Researcher: The target is the mannitol-specific phosphotransferase enzyme IIA component.

Target sequence: MSMLTTDKVIMNATAQDKYEAIRMAGQILKDAGHITADYIDKMMEREEIVSTYVGNGLAIPHGTKESKSAILSTGISVIQFPQGVDFGEEKAYMVIGIAAQGGEHMEILTSIAVICAEEENMEALRQAKTAEEVITILESEMEL

Starting binder: MLDISEFFFLAIRFVLKIYRRNRRKSRDDVRRLADAIIDAADDGDGSLEYLLDRLKPLLDPSEYEEFKRFLRQF

Predicted structure:
């Protein structure tokens, strides 16, 4: 029923670099029982192939295609970085970690990426004050 | 050796960058590209040429050539 719950959202976070941000996103997924620790290493590997920074302040780190055995159940994690995290060309102000089983993978990735195509969505996410606000915005835009 | 999700990230990032540069709204075009990517993934028919053909109408010719040059880095 709920892919995203408040225990999977961190508000007002900081990270020194993108790798710390990715580890934080993966740790949330692991603590929630969605992944094994190996998936976090696969998220790091995936970022080095083609950055998971999508644009307009959003990154959506996820593991390599070879990492599906490390996914125990489908889930996402969300971290708000008001000061931003350098992902290369631009800063990410929202980092959404994704672990998806079966055929859900591309649909979840694309649903979340389309959110950033509306700058108003990204502004609302950056200005959100509670995990509940973040969830409301994301769920209203996702077609899961 | 890009897979379909890697192509998606490069394409979306590029489209968002170009559209912002030209002050052009991107939501509908990004969704169309996303739908094409999902269709290709479902069919197992995610050839680079098919995906490039879906991207090409979103860019003028010089922007499309710019994307193809960018893509060769990967």
């Amino acid at each position: 029923m709920s892919m995203l719950t408040t225990d999977k959202v961190i508000m007002n976070a900081t990270a020194q670099d993108k790798y710390e941000a990715i580890r934080m996103a993966g740790q949330i997924l692991k603590d929630a029982g969605h992944i094994t620790a190996d998936y976090i290493d696969k998220m790091m590997e995936r970022e080095e192939i083609v950055s998971t920074y999508v644009g307009n302040g959003l990154a959506i780190p996820h593991g390599t295609k070879e990492s599906k055995s490390a996914i125990l159940s489908t889930g996402i994690s969300v971290i708000q970085f008001p000061q931003g995290v350098d992902f290369g060309e631009e800063k990410a102000y929202m980092v959404i970690g994704i672990a998806a089983q079966g055929g859900e993978h591309m649909e979840i990735l694309t649903s979340i990426a389309v959110i950033c195509a509306e700058e108003e969505n990204m502004e609302a996410l950056r200005q959100a004050k509670t995990a509940e606000e973040v969830i409301t915005i994301l769920e209203s835009e996702m077609e899961l | 050796m890009l897979d379909i999700s890697e192509f998606f990230f490069l394409a979306i990032r590029f489209v968002l960058k170009i559209y912002r540069r030209n002050r052009r709204k991107s939501r509908d075009d990004v969704r169309r590209l996303a739908d094409a990517i999902i269709d290709a993934a479902d069919d197992g028919d995610g050839s680079l040429e098919y995906l490039l053909d879906r991207l090409k109408p979103l860019l003028d010719p010089s922007e499309y050539e710019e994307f193809k040059r960018f893509l060769r880095q990967f």

Modeller: Every structure and every effect on binding here is a computed prediction, with no assay behind it.

Researcher: The first mutant changes the binder's first helix: E to A at position 6, F to M at 9 and R to I at 20. What happens?

Modeller: Predicted binding is reduced. Binder F9 lies against target T52, V54, I60, H62 and L109, and methionine reaches only the first three. Alanine loses target I49, while isoleucine trades a hydrogen bond to target N56 and a salt bridge to E90 for packing. Any of these could contribute, and the start remains the baseline.

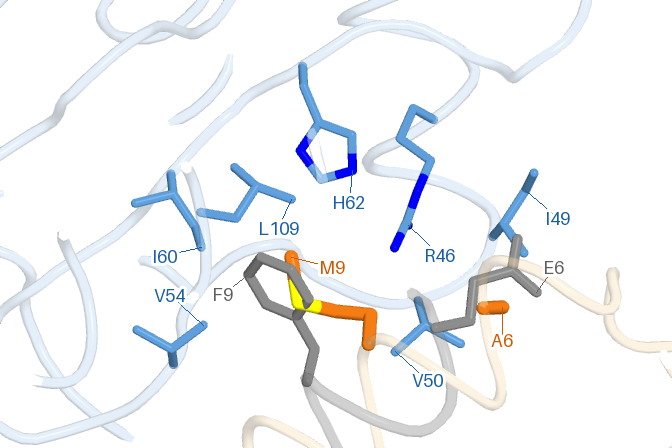
F to M at position 9 and E to A at 6 near target V50, V54 and H62, with old side chains gray, new ones orange and target residues blue. Throughout, dashed lines are the polar contacts of just the one model drawn; the text goes by what most predictions agree on, which may be fewer bonds.

Researcher: What about A to P at position 34, in the second helix?

Modeller: It ranks lower. Both residues touch target T110, but binder S5, E6 and F8 each lose a contact. Proline lacks a backbone hydrogen-bond donor, so it may distort the helix and unsettle its partner.

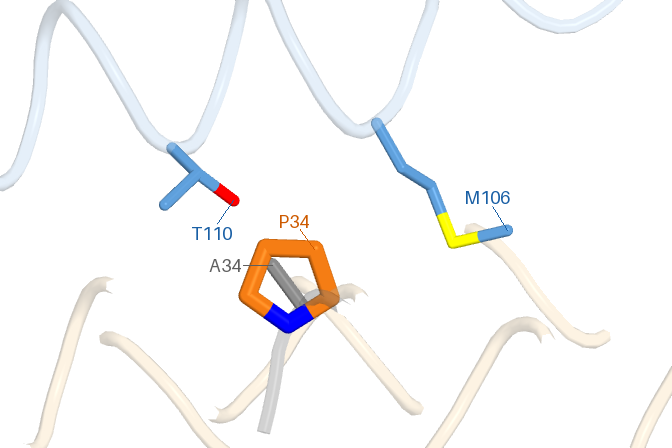
A to P at position 34 by target M106 and T110, with the old binder superimposed on the new pose.

Researcher: Next come F to Y at position 9, R to M at 20 and K to R at 25.

Modeller: The modelled interaction gets weaker. Tyrosine hydrogen-bonds to the backbone of target S51 and T52 but loses L109, and methionine gives up arginine's polar contacts. Loop position 25 has no lasting target contact either way. The pose moves, taking binder F8 off target T110 and A113, so the new hydrogen bonds come with losses elsewhere.

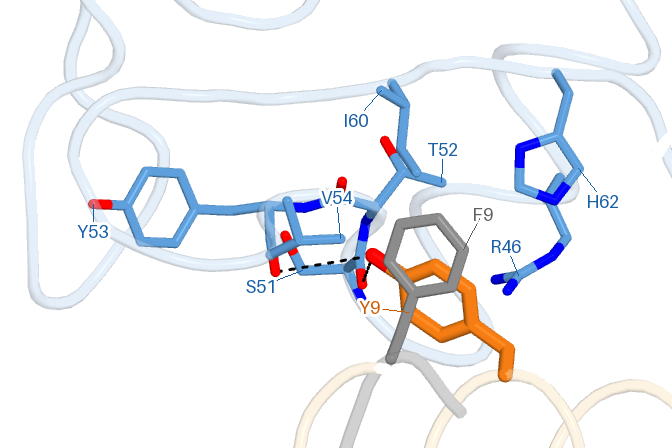
F to Y at position 9 among target S51, T52, V54 and H62.

Researcher: And F to Y at position 74, the binder's last residue?

Modeller: Predicted binding is essentially unchanged. Either ring rests on target V50, and the hydroxyl finds no partner. The baseline keeps phenylalanine.

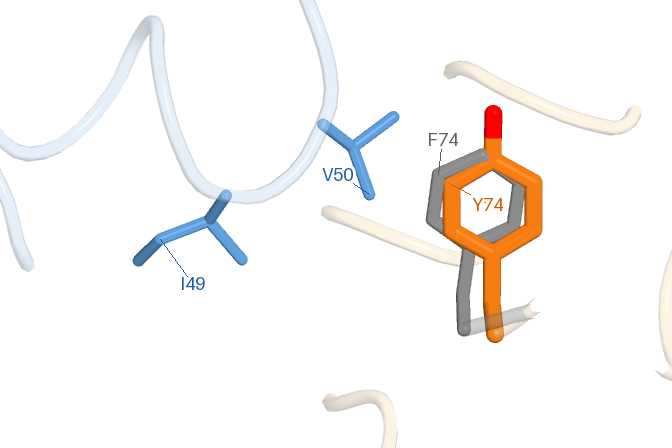
F to Y at position 74 beside target I49 and V50.

Researcher: What does R to M at position 20 do alone?

Modeller: It is predicted to weaken binding. Methionine touches target N56 but can form neither the hydrogen bond to it nor the salt bridge to E90. Binder Y19 gains contacts with target A117 and E118, while S5, E6 and F8 each lose one. The cost could lie in the missing polar links or in that rearrangement.

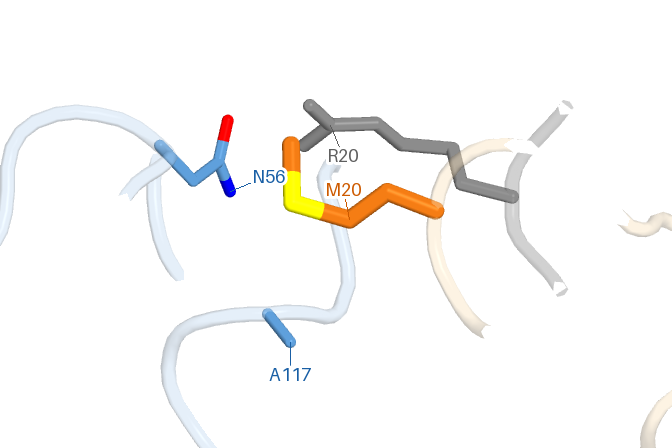
R to M at position 20 near target N56 and A117, with the old binder overlaid on the new pose.

Researcher: How about V to L at position 30, in the second helix?

Modeller: Predicted binding is improved, and this becomes the baseline. Valine touches target V114 and A117, leucine only V114. Meanwhile binder I12 gains target M106 and T110, and L16 gains A113, as S5 and F8 lose contacts. The longer side chain may seat both helices better against this largely nonpolar stretch of target helix.

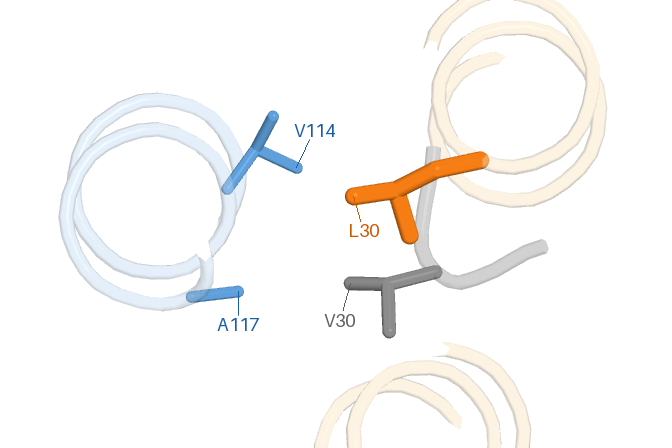
V to L at position 30 next to target V114 and A117.

Researcher: On that baseline, what about L to V at position 16, R to H at 27 and I to K at 38?

Modeller: The predicted effect is positive, and all three edits are carried forward. Valine keeps target V54 and exchanges A113 for G55 and A117, small residues that may suit a compact partner. Histidine replaces salt bridges to target E118 and E141 with hydrogen bonds to both. Lysine packs along target M106 and E107, leaving T110, and its charge may suit that glutamate. Binder R13 also gains a hydrogen bond to the backbone of target Y53. No one edit can be given the credit.

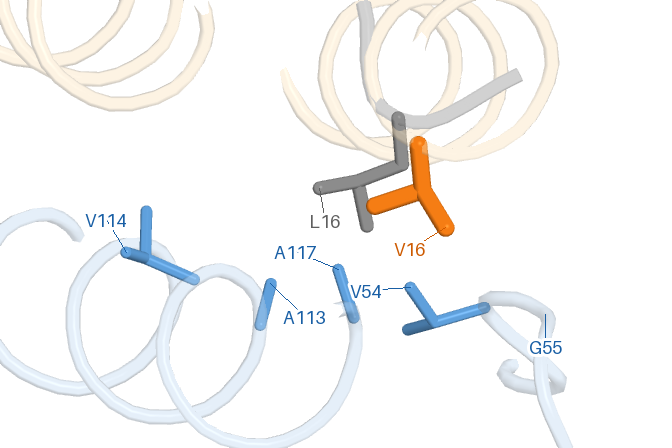
L to V at position 16 among target V54, G55, A113 and A117.

Researcher: Then L to T at position 2, V back to L at 16 and Y to I at 19?

Modeller: This mutant ranks far lower. Binder Y19 packs against target A117 and E118 and hydrogen-bonds to E118, whereas isoleucine holds no consistent contact. Leucine at 16 gains target A113 but loses G55, and position 2 only grazes the target either way. The lost ring is a plausible cause, though it isn't isolated.

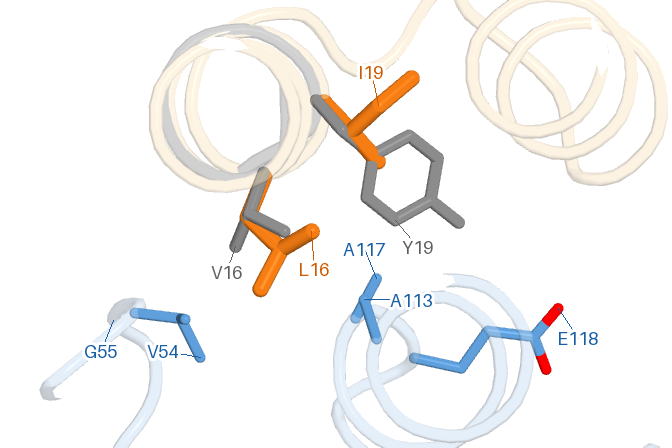
V to L at position 16 and Y to I at 19 near target V54, A117 and E118.

Researcher: Take D to S at position 3, E to Y at 6 and R to K at 20.

Modeller: Predicted binding is sharply reduced. Position 6 moves from target I49 and V50 over to V54 and G55, while binder V16 loses V54, suggesting that the first helix is displaced. Lysine keeps the charge at 20 but loses target N56, and binder Y19 loses its hydrogen bond. Position 3 stays marginal.

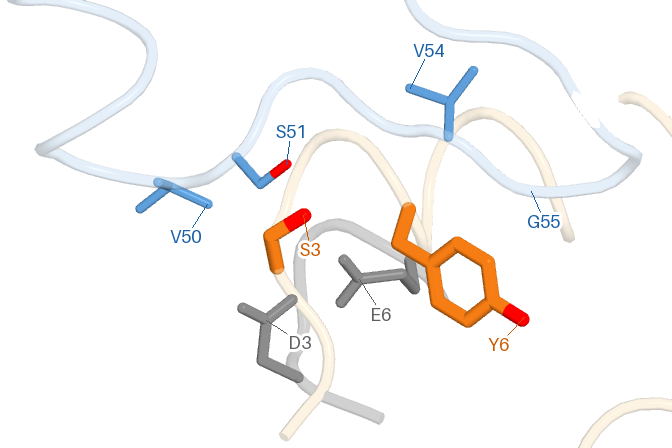
E to Y at position 6 and D to S at 3 near target V50, S51 and V54, with the old binder superimposed on the new pose.

Researcher: What about L to V at position 10, V to M at 16 and K to P at 38?

Modeller: The modelled interaction gets much weaker. Position 10 only brushes target V50 before and after, and methionine swaps target G55 for A113. Proline adds target T110, but it removes a positive charge beside E107 and may bend the second helix, where binder A41 loses target M106. These effects can't be separated.

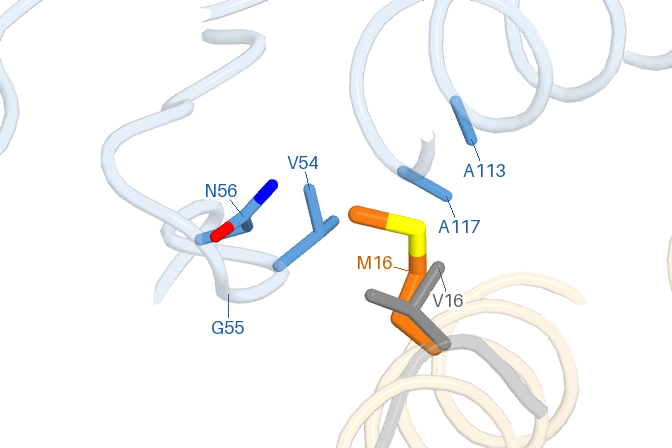
V to M at position 16 among target V54, G55, A113 and A117.

Researcher: And S to E at position 5, early in the first helix?

Modeller: The predicted effect is negative. Serine has no stable contact in this baseline, and glutamate reaches target K65, though without a salt bridge. Further away, binder H27 trades its hydrogen bond to target E118 for one to the V114 backbone, and V16 and Y19 lose some packing. A new contact at the edge seems to disturb established ones.

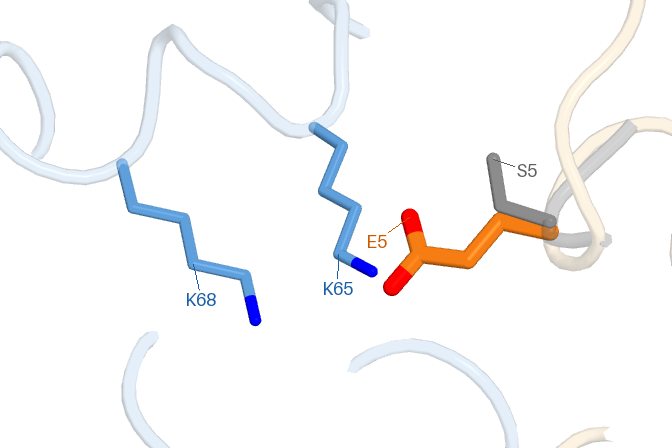
S to E at position 5 near target K65 and K68.

Researcher: What does L to F at position 30 do?

Modeller: It is predicted to weaken binding greatly. The ring keeps target V114 and adds A117, but binder H27 loses its hydrogen bond to target E141. Phenylalanine may be too bulky for close seating here, although the contacts alone don't explain so large a drop.

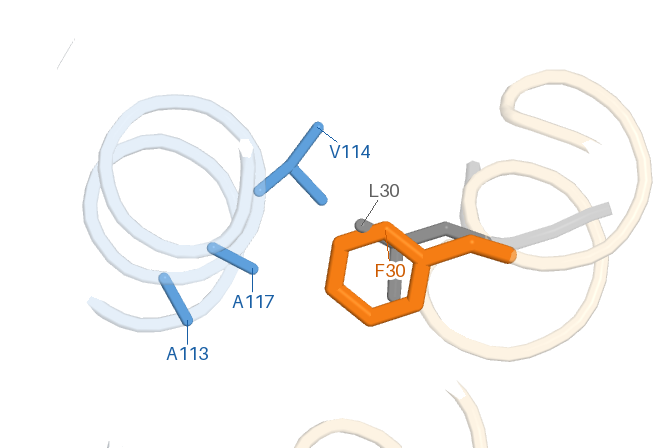
L to F at position 30 against target A113, V114 and A117.

Researcher: Now Y to F at position 19, R to M at 20 and R to P at 31.

Modeller: Together they rank lower. The first two keep their packing but lose hydrogen bonds to target E118 and N56, respectively. Binder R31 lies on target V114 and forms a salt bridge with E141, whereas proline scarcely reaches V114. Binder H27 also loses both glutamates, so a disturbed second helix is one possible explanation.

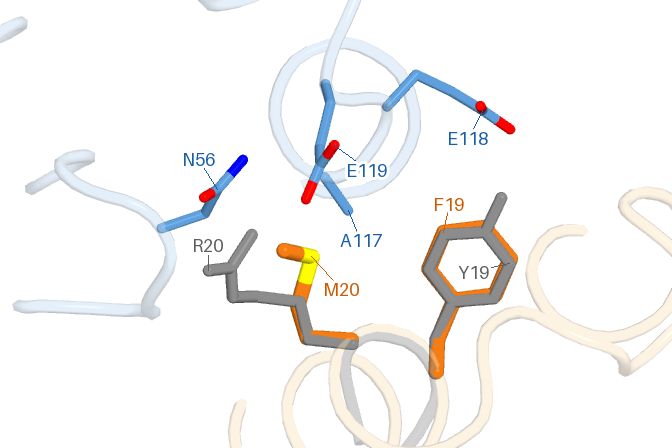
R to M at position 20 and Y to F at 19 near target N56, A117, E118 and E119.

Researcher: How does L to A at position 30 fare?

Modeller: Predicted binding is reduced. Alanine hardly reaches target V114, and binder V16 shifts from target A117 to A113 and C116. With valine and phenylalanine also below leucine, this site appears to need a particular size and shape.

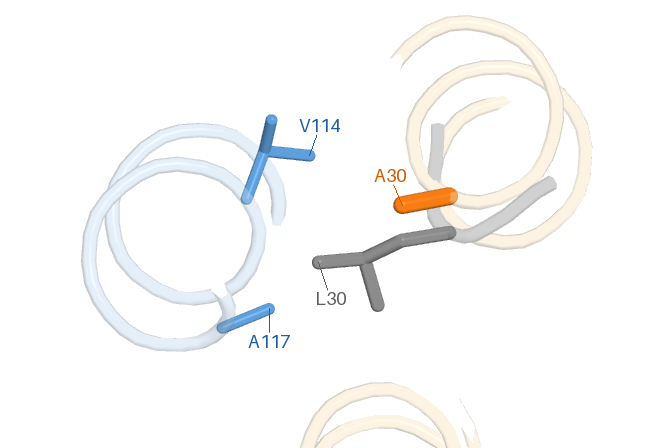
L to A at position 30 beside target V114 and A117.

Researcher: And E to R at position 6?

Modeller: The predicted effect is strongly negative. Glutamate lies against target I49 and V50, but the mutant has no reliable pose, so its contacts can't be read. Repulsion from nearby target R46 is conceivable, though only a guess.

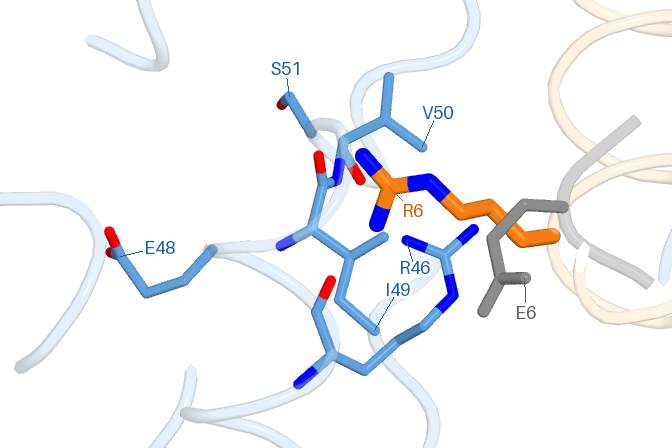
E to R at position 6 near target R46, I49 and V50, with the mutant placed on the baseline's pose.

Researcher: What about F to W at position 9?

Modeller: The modelled interaction gets weaker. Tryptophan keeps all of phenylalanine's partners and adds a hydrogen bond to the backbone of target S51, while binder R13 loses its packing on target Y53. The larger ring may fit less comfortably. As with the tyrosine mutant, extra hydrogen bonding here brings no predicted gain.

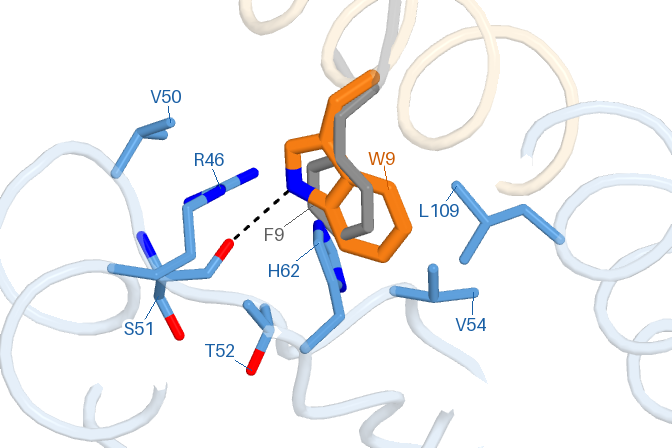
F to W at position 9 among target S51, T52, H62 and L109.

Researcher: Consider R to I at position 20 by itself.

Modeller: Predicted binding is about the same, and the baseline keeps arginine. Isoleucine still packs against target N56, so the hydrogen bond looks dispensable. The earlier methionine mutant also removed a salt bridge to target E90, which this baseline already lacks. That may account for the different outcomes.

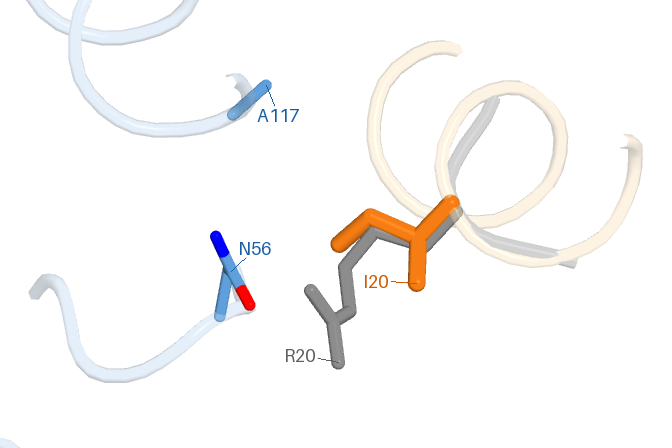
R to I at position 20 by target N56 and A117.

Researcher: And Y to F at position 19 alone?

Modeller: It ranks about level, and tyrosine stays. The ring still covers target A117 and E118, losing only the hydrogen bond. This suggests that the packing matters more than the hydroxyl, and that the earlier mutant with proline at 31 probably suffered from its other edits.

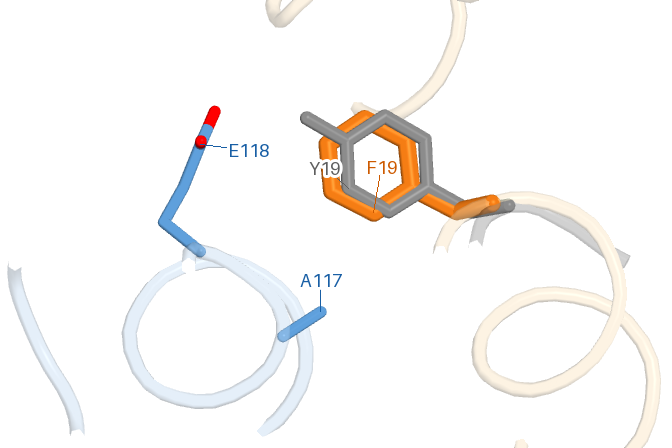
Y to F at position 19 against target A117 and E118.

Researcher: What about R to K at position 13, R to M at 20 and L to I at 30?

Modeller: The combination is predicted to weaken binding. Lysine keeps the hydrogen bond to the backbone of target Y53 and gains a salt bridge to E89, but stops packing on Y53. Methionine keeps only packing on target N56. Isoleucine makes little contact with target V114, which fits the preference for leucine without proving it the cause.

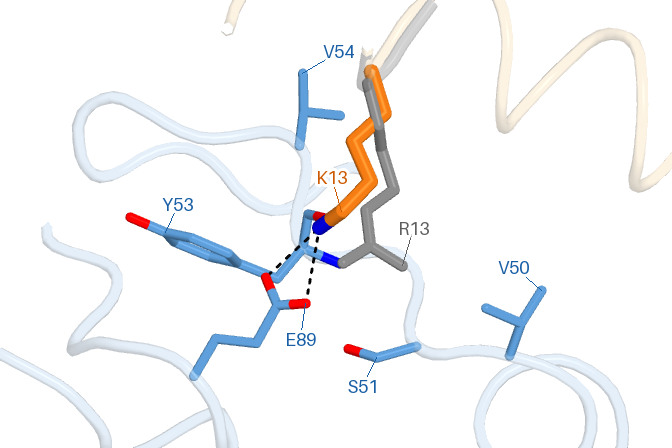
R to K at position 13 near target Y53, V54 and E89.

Researcher: Which design is best overall?

Modeller: The one with V to L at position 30, L to V at 16, R to H at 27 and I to K at 38. Its predicted binding is greatly improved over the start, and its interface is modelled with confidence.

Final binder: MLDISEFFFLAIRFVVKIYRRNRRKSHDDLRRLADAIKDAADDGDGSLEYLLDRLKPLLDPSEYEEFKRFLRQF

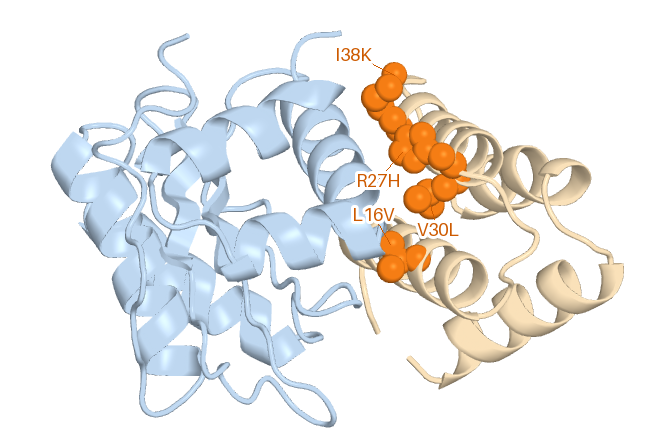
The final complex, with the target pale blue, the binder pale orange and side chains that differ from the start as orange spheres.

Researcher: What does this target want from a binder?

Modeller: The predictions favor two intact helices with closely fitted nonpolar side chains. The best single-edit evidence is for phenylalanine at binder position 9, against target T52, V54, I60, H62 and L109, and leucine at 30, against V114. Binder I12 adds packing on target M106, L109 and T110. Compact V16, hydrogen-bonding H27 and positive K38 are favored as a group.

Around that core, the favored design keeps E6 by target I49 and V50, R13 on target Y53, an aromatic ring at 19 over target A117 and E118, and R31 paired with target E141. Position 20 accepts arginine or isoleucine, and 74 takes phenylalanine or tyrosine.

The predictions argue against proline in the second helix, arginine at 6, glutamate at 5, a larger ring at 9, and either a ring or a small side chain at 30. An added contact is no guarantee of a predicted gain, especially when it displaces existing ones.